Client: What part of the target does this binder cover?

Consultant: The target is osmotically inducible protein OsmC. The binder, a 92-residue minibinder, lies across an exposed loop, a threonine-rich stretch and a nearby strand. Every structure and binding effect discussed here is computed, and none has been measured.

Client: The target sequence is MPLVTFAVSGQGTGVAQTVAVDGADYTIETDAYPAFGGKDEHPSPLAYTLASLSSCNQVTSAIVAQELGITIEHVRFDVAADFNPTTMTTGTHRDGETTFQNLRVDARIASDATDDQLQRLAEETERRCPVSQLFALAGVTITSNWARA

The starting binder, our first baseline, is GLSNETIDRLIAEIRAEFAATLETMKALKRERDALPESDGDAIEAINDELEFLLFYMFDLQEVVQALKRAKLVNNGYYWDDWRLKWRHVSDQ

This is the structural model for those sequences.
């Protein structure tokens, strides 16, 4: 099966980066909290990771909504996860968790969808979203709540 | 309420505390890495201190974020939860 390549190039000093997106005329700026050695002047990689889940759900749900014949007027996503930064920042060899845990997605959707269509929208979005699937395949527990706004 | 000048001073003091804490953590990491692996209790004690300092810095970051929000409010901004942005009261 053919694949499409997505690529970025990051460069920087310290913990911050300018990240160019291959073929695009825009860039992404990253930083980190002081606890990670940053200045908190741009979002952290952890925030960008959650933002990618939120935005991938947005894109995927728009595609699914078109297929279902429903109109989405507005969507609000609230995404949160727990994270213990100890291994990352101190290098300690404790059991555990080096990534997000207890990922939660709360979606509020203003739409002409019926309740059954809303449920199907949620199910298909999670099944078809590559970022949702990345977390699921990594074994991260995801709790999702998709409700009418 | 707190003036913008006071908020700026408090944030600057906390940023100095971040820098000092990071230097302490660097020294602790050097001390830990110089110990033989057989000194497990000493290594664990240092790792416990590093963890304490790390979470201490996260607590201070929450204070900085609250101070930044207070300064936005002082300057006429409010959080527009529908648009997910701070907007000035003079905006339409």
């Amino acid at each position: 099966m053919p694949l499409v390549t997505f690529a970025v190039s990051g460069q920087g000093t310290g913990v911050a980066q300018t990240v160019a997106v291959d073929g695009a005329d825009y860039t992404i700026e990253t930083d980190a909290y002081p606890a990670f050695g940053g200045k908190d002047e741009h979002p952290s990689p952890l925030a960008y990771t959650l933002a990618s889940l939120s935005s991938c759900n947005q894109v995927t749900s728009a595609i699914v909504a078109q297929e279902l014949g429903i109109t989405i007027e507005h969507v609000r996503f609230d995404v949160a996860a727990d994270f213990n930064p100890t291994t990352m920042t101190t290098g300690t060899h404790r059991d555990g968790e080096t990534t997000f845990q207890n990922l939660r997605v709360d979606a509020r959707i203003a739409s002409d969808a019926t309740d059954d269509q809303l449920q199907r929208l949620a199910e298909e979005t999670e099944r078809r979203c590559p970022v949702s699937q990345l977390f699921a395949l990594a074994g991260v527990t995801i709790t999702s709540n998709w409700a009418r706004a | 309420g707190l003036s913008n000048e006071t908020i700026d001073r408090l944030i600057a003091e906390i940023r100095a505390e971040f820098a000092a804490t990071l230097e302490t953590m660097k020294a602790l990491k050097r001390e830990r890495d110089a110990l033989p692996e057989s000194d497990g209790d000493a290594i664990e004690a240092i790792n416990d201190e590093l963890e304490f300092l790390l979470f201490y810095m996260f607590d201070l970051q929450e204070v900085v974020q609250a101070l930044k929000r207070a300064k936005l409010v002082n300057n006429g901004y409010y959080w527009d939860d529908w648009r997910l942005k701070w907007r000035h009261v003079s905006d339409q």

What happens when we change the binder's aspartate 81 to lysine and leucine 84 to glycine?

Consultant: That is expected to hurt. Asp81, in a binder loop, forms a salt bridge and a backbone hydrogen bond with the target's Arg76, while Leu84, in a strand, rests against the same arginine. The variant has no reliable modelled placement. Charge repulsion from lysine and lost packing from glycine are both plausible causes. The baseline stays.

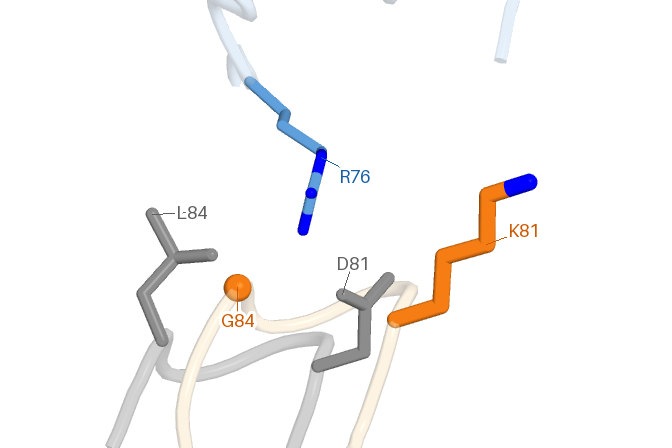
Aspartate 81 to lysine and leucine 84 to glycine near target Arg76, with old side chains gray, new ones orange and target residues blue. Only one of the repeated predictions is pictured each time, with dashes for its possible hydrogen bonds; the description keeps to bonds found in a majority of the models.

Client: What about phenylalanine 58 to leucine, glutamine 61 to asparagine and glutamine 65 to histidine, all in the second helix?

Consultant: This variant is expected to be a stronger binder. Phe58 touches the target's Tyr33, Ala35, Phe36 and Pro85, whereas leucine keeps only Ala35. Asn61 retains the hydrogen bond to target Asp40 and shifts from Tyr33 to Pro34. His65 lies against Tyr33 and hydrogen-bonds to Asp40, both of which glutamine only grazes.

Elsewhere, the binder's Lys68 loses its salt bridge to Asp40, while its Asn47, Leu54 and Phe55 gain contacts. Better engagement of the target loop may explain the gain, but no single substitution can be credited. All three enter the baseline.

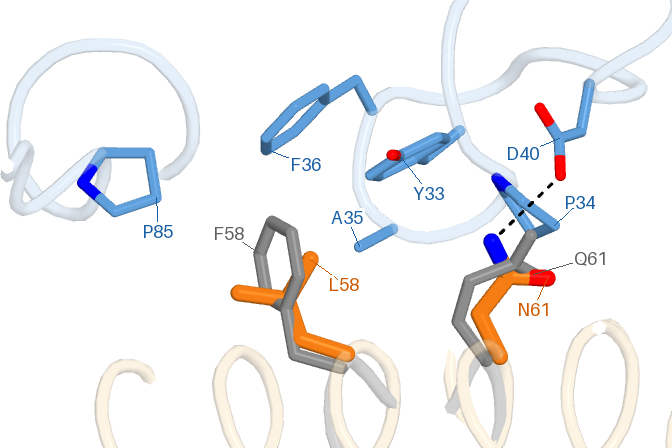
Phenylalanine 58 to leucine and glutamine 61 to asparagine, with target Tyr33, Pro34, Ala35, Phe36, Asp40 and Pro85.

Client: And leucine 22 to tyrosine with alanine 70 to serine?

Consultant: The calculation favors the pair. In the first helix, Leu22 only brushes the target's Pro34 and Ala35, while the longer tyrosine reaches Gly37. Glycine has no side chain, so a ring can lie close to its backbone. Position 70, in the second helix, makes no lasting contact either way, which makes tyrosine the likelier contributor. Binder Asn47 loses its new backbone hydrogen bond to target Arg94. Both substitutions carry forward.

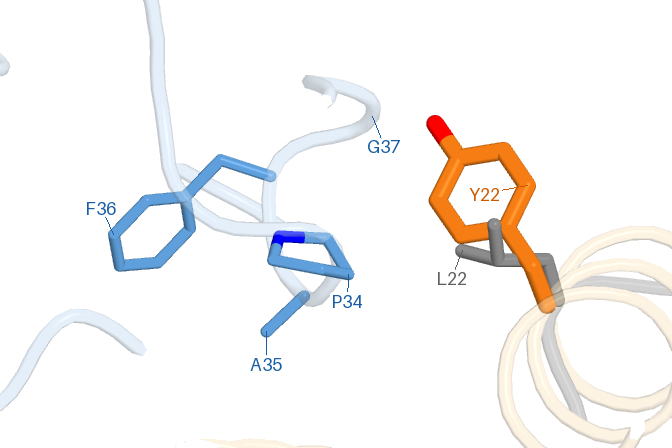
Leucine 22 to tyrosine beside target Pro34, Ala35, Phe36 and Gly37.

Client: How about phenylalanine 18 to leucine and lysine 29 to leucine, in the first helix?

Consultant: Together they are predicted to boost binding. Leu18 covers the target's Pro34, as phenylalanine does. Position 29 trades a hydrogen bond to the backbone of target Thr89 for contact with Thr90, whose methyl group may suit leucine. The binder's Glu51 and Leu54 lose contact with target Thr86 and Ala35, respectively, so the contacts explain the gain only partly. This becomes the baseline.

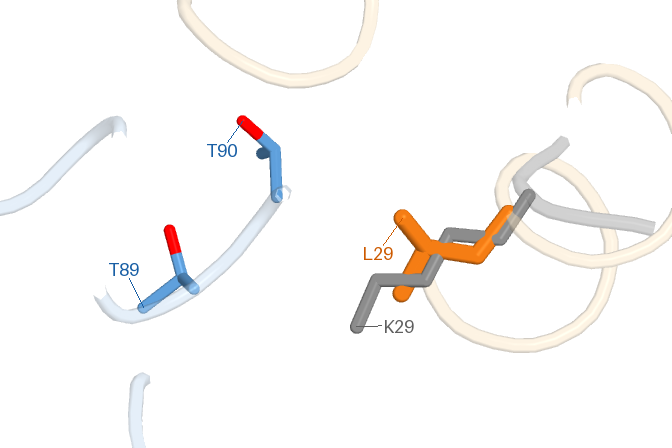
Lysine 29 to leucine beside target Thr89 and Thr90.

Client: What of leucine 50 to asparagine and methionine 57 to valine?

Consultant: The variant is expected to be a much weaker binder. Both sit in the second helix. Leu50 leans on the target's Thr90, which polar asparagine scarcely reaches. Valine keeps methionine's contacts with target Pro34 and Ala35, but is shorter and less suited to a helix. Thinner nonpolar packing is a likely cause, and neither substitution is kept.

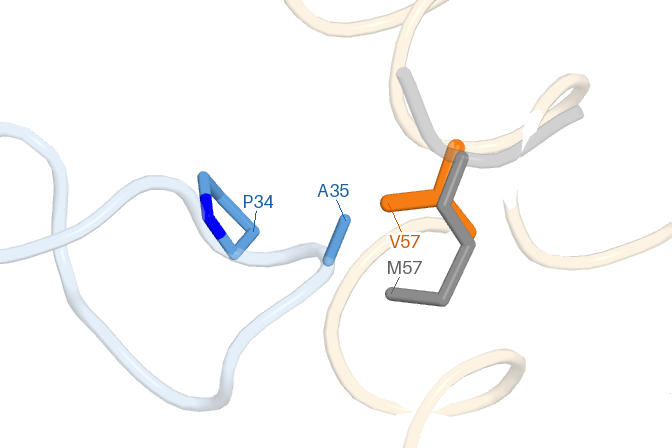
Methionine 57 to valine beside target Pro34 and Ala35.

Client: Suppose we change leucine 29 to tyrosine and leucine 54 to histidine.

Consultant: That underperforms in silico. Tyr29 keeps the target's Thr90 and adds packing and a hydrogen bond at Thr89. Leu54, in the second helix, nestles among target Phe36, Pro85, Thr86 and Thr89. Histidine leaves those threonines and hydrogen-bonds to the backbone of Ala35. The salt bridge from binder Glu51 to target Arg94 also disappears. The new hydrogen bonds apparently fail to repay these losses, so the baseline holds.

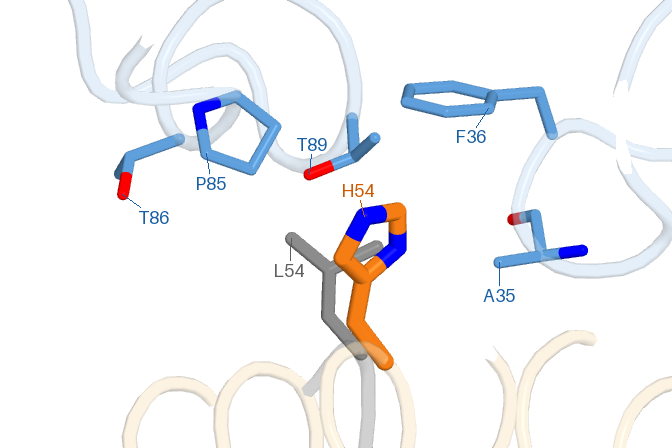
Leucine 54 to histidine among target Ala35, Phe36, Pro85, Thr86 and Thr89.

Client: And leucine 54 to isoleucine with aspartate 81 to glutamate?

Consultant: Predicted binding is about the same. Isoleucine keeps the target's Pro85 and Thr89 but gives up Phe36 and Thr86. Glutamate preserves aspartate's bonds to target Arg76, and binder Leu84 settles against that arginine. Retaining each position's chemistry seems sufficient here, though neither change is adopted.

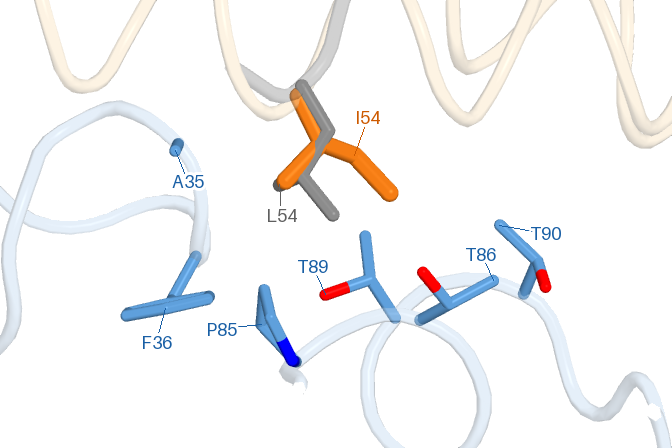
Leucine 54 to isoleucine among target Ala35, Phe36, Pro85, Thr86, Thr89 and Thr90.

Client: What about arginine 32 to proline, leucine 58 to alanine and glutamate 62 to aspartate?

Consultant: These are predicted to diminish binding sharply. Arg32, in the first helix, hydrogen-bonds to the backbone of target Thr90. Proline cannot, and may distort the helix too. Ala58 falls short of target Ala35, and Asp62 loses glutamate's faint touch on Tyr33. The binder's Glu51 and Leu54 also lose contacts, and a new salt bridge from its Arg15 to target Glu41 evidently does not compensate. We keep the baseline.

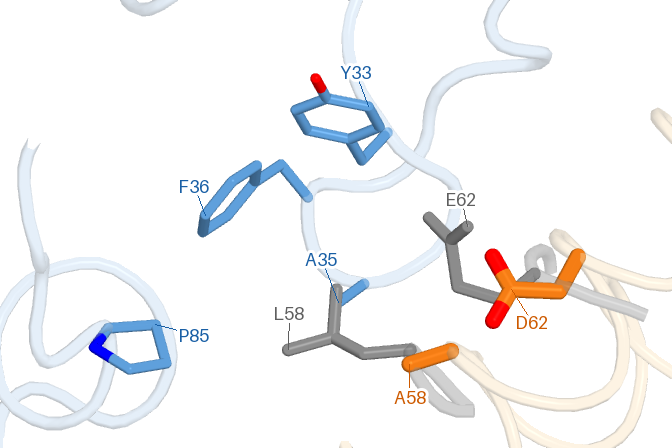
Leucine 58 to alanine and glutamate 62 to aspartate, with target Tyr33, Ala35, Phe36 and Pro85.

Client: How do tyrosine 22 to asparagine, leucine 50 to phenylalanine and leucine 58 to lysine fare?

Consultant: The calculation strongly disfavors them, and they are dropped. In the baseline, Tyr22 covers the target's Ala35 and Gly37, Leu50 meets Thr90, and Leu58 meets Ala35. The variant cannot be placed with confidence, so its contacts are unknown. Losing the ring, crowding Thr90 or putting a charge beside Ala35 could each contribute.

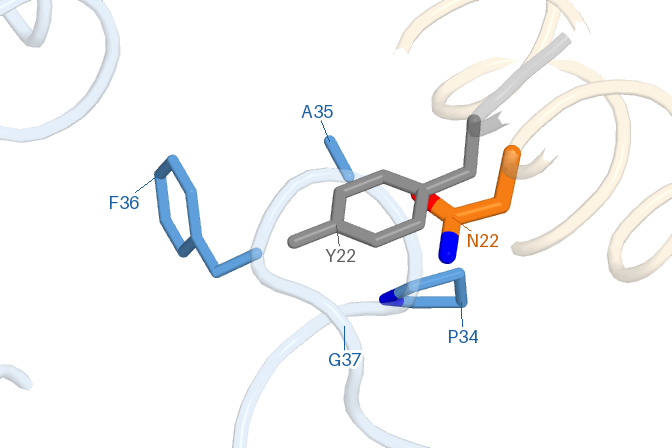
Tyrosine 22 to asparagine beside target Pro34, Ala35, Phe36 and Gly37.

Client: And glutamate 51 to tyrosine, leucine 54 to glutamate and leucine 58 to arginine?

Consultant: Expect a far weaker binder, with no dependable modelled pose. Tyrosine cannot replace Glu51's salt bridge to target Arg94. The other substitutions put charges where the leucines meet the target's Ala35, Phe36 and Pro85, and burying charge there is probably costly. The baseline stands.

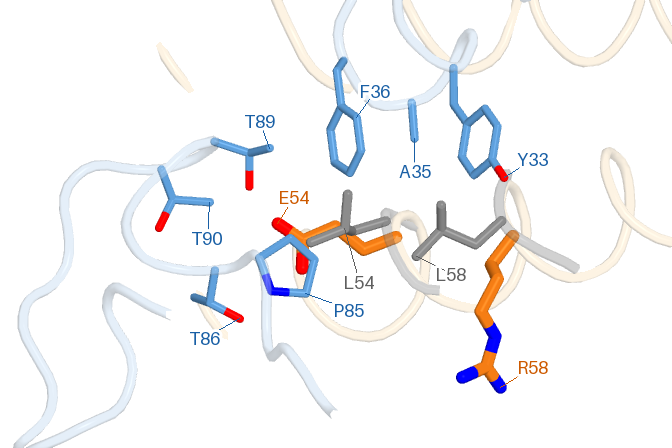
Leucine 54 to glutamate and leucine 58 to arginine, overlaid on the baseline pose, with target Tyr33, Ala35, Phe36, Pro85, Thr86, Thr89 and Thr90.

Client: What about leucine 18 to threonine and methionine 57 to tyrosine?

Consultant: This pair is expected to hurt badly and is set aside. Both original residues touch the target's Pro34, and Met57 also touches Ala35. Threonine may be too small and tyrosine too bulky, but the variant's placement is too uncertain to tell.

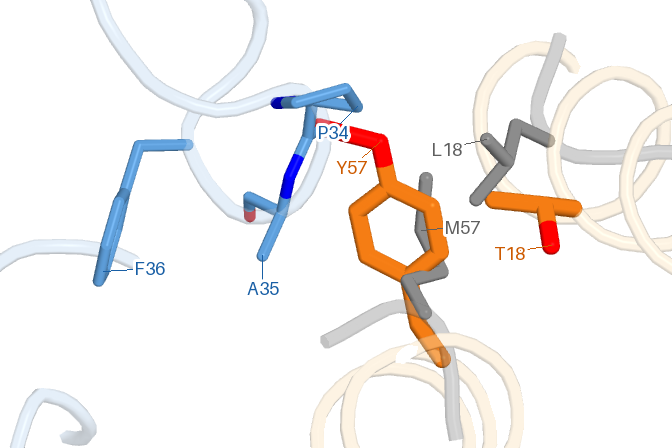
Methionine 57 to tyrosine and leucine 18 to threonine near target Pro34, Ala35 and Phe36.

Client: Take arginine 32 to lysine with methionine 57 to arginine.

Consultant: It underperforms by a wide margin in silico, again without a trustworthy pose. Lysine keeps the charge but may miss Arg32's hydrogen bond to target Thr90. Arg57 brings charge to the nonpolar side chains of target Pro34 and Ala35, which seems the harsher change. Neither is retained.

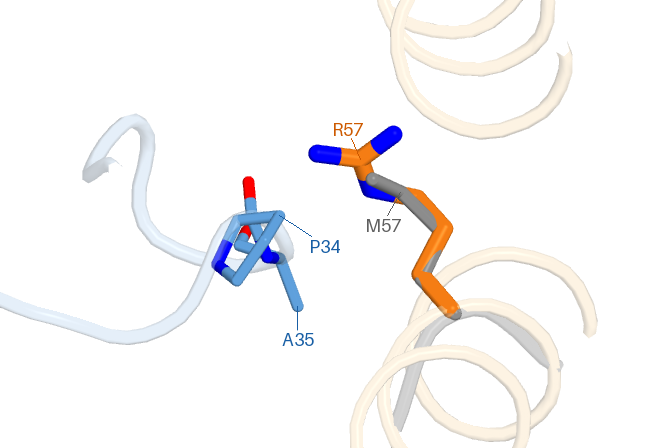
Methionine 57 to arginine, overlaid on the baseline pose, beside target Pro34 and Ala35.

Client: And asparagine 47 to tyrosine with leucine 58 to phenylalanine?

Consultant: The calculation sees little difference. Asn47, in the second helix, touches the target's Thr92, and tyrosine adds Arg94. Phe58 regains target Tyr33, Phe36 and Pro85, while binder Leu54 loses Pro85. Broader contact brings no clear predicted benefit, so the baseline remains.

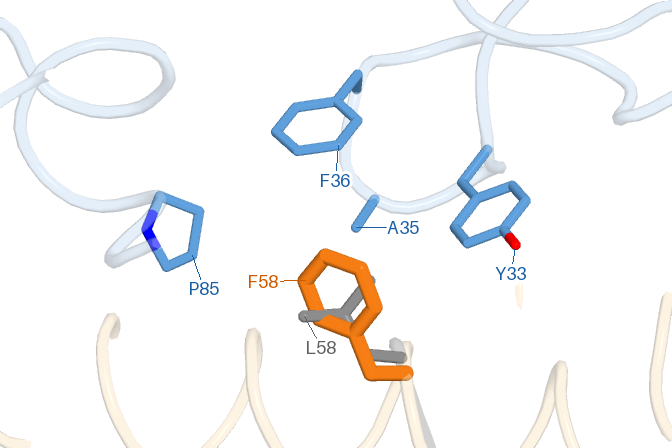
Leucine 58 to phenylalanine among target Tyr33, Ala35, Phe36 and Pro85.

Client: What if leucine 58 to phenylalanine comes with leucine 29 to isoleucine?

Consultant: That is expected neither to help nor to hurt appreciably, and is not adopted. Isoleucine meets the target's Thr90 as leucine does, and Phe58 again spreads beyond Ala35. Position 58 seems to accept either residue, suggesting that the earlier gain owed more to positions 61 and 65.

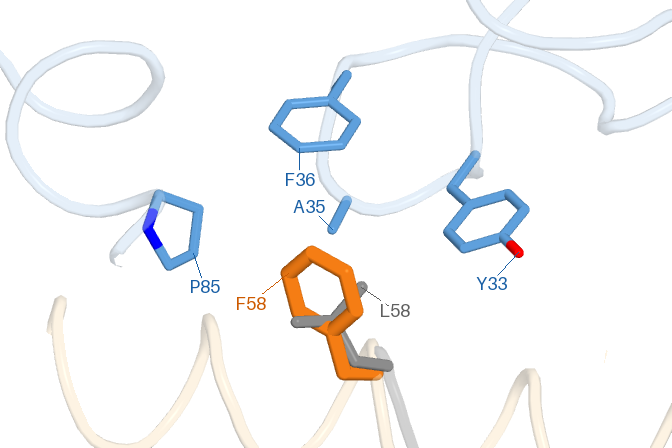
Leucine 58 to phenylalanine, with target Tyr33, Ala35, Phe36 and Pro85.

Client: How about leucine 50 to proline, leucine 58 to alanine and leucine 84 to isoleucine?

Consultant: Binding is predicted to diminish greatly. Pro50 hardly reaches the target's Thr90 and probably disturbs the second helix. Ala58 loses target Ala35, and binder Met57 loses Pro34. Ile84 sits closer against target Arg76, and binder Trp82 gains contacts with His74, Arg76 and Arg108, but these seem unable to offset the losses along the helix. The baseline is unchanged.

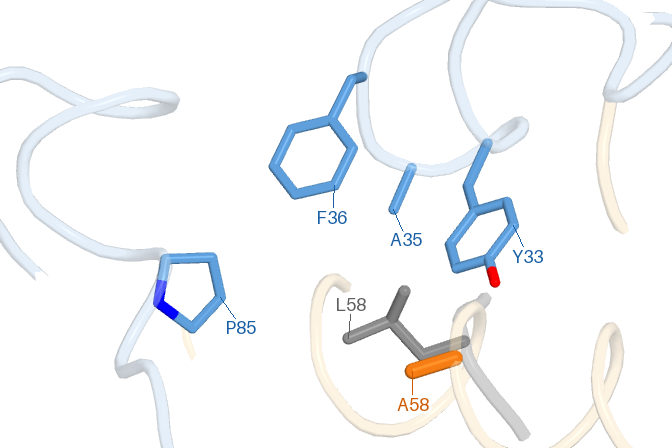
Leucine 58 to alanine near target Tyr33, Ala35, Phe36 and Pro85.

Client: And leucine 54 to methionine with methionine 57 to glutamate?

Consultant: The pair is heavily disfavored by the calculation and is not kept. Met54 holds the target's Pro85, Thr86 and Thr89 but loses Phe36. Glu57 keeps Ala35 but loses Pro34. A charge against that nonpolar surface is the likelier problem, although the two effects cannot be separated.

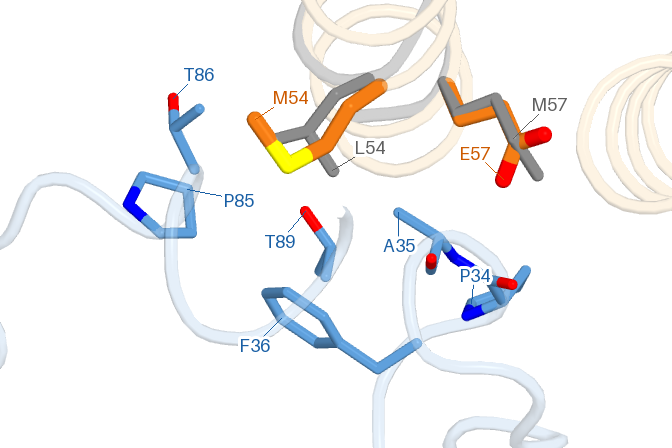
Leucine 54 to methionine and methionine 57 to glutamate, with target Pro34, Ala35, Phe36, Pro85, Thr86 and Thr89.

Client: What about leucine 18 to methionine, leucine 50 to tyrosine and glutamate 62 to tryptophan?

Consultant: This variant is expected to be a weaker binder, so the baseline stays. Met18 still covers the target's Pro34, Tyr50 adds Thr89 to Thr90, and Trp62 loses a marginal touch on Tyr33. These contacts do not account for the decline.

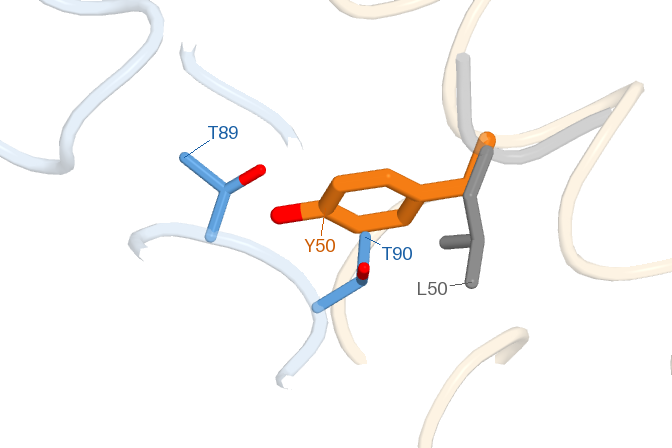
Leucine 50 to tyrosine beside target Thr89 and Thr90.

Client: Which design comes out best overall?

Consultant: The baseline carrying Leu18, Tyr22, Leu29, Leu58, Asn61, His65 and Ser70. It far outperforms the start in silico, and its interface is modelled with confidence. Its sequence is GLSNETIDRLIAEIRAELAATYETMKALLRERDALPESDGDAIEAINDELEFLLFYMLDLNEVVHALKRSKLVNNGYYWDDWRLKWRHVSDQ

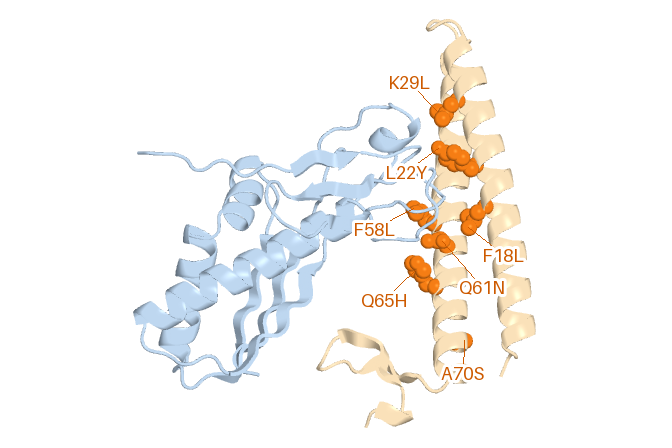
The final complex, with the target pale blue, the binder pale orange and side chains that differ from the start as orange spheres.

Client: So what does this target want from a binder?

Consultant: The predictions favor a nonpolar center, with binder Leu18, Tyr22, Met57 and Leu58 over the target loop from Pro34 to Gly37, and Leu29, Leu50, Leu54 and Phe55 along the stretch from Pro85 to Thr90. Isoleucine appears tolerated at 29 and 54, as does phenylalanine at 58.

Around that center, they favor polar partners: binder Asn61 and His65 for target Asp40, Arg32 for the backbone of Thr90, Glu51 for Arg94, and an acidic residue at 81 for Arg76.

They disfavor variants with charges at 54, 57 or 58, alanine at 58, or proline in the helices. Every variant replacing Leu50 or Met57 is also predicted to bind less well. Because substitutions always come in groups here, each preference for a single position remains an inference.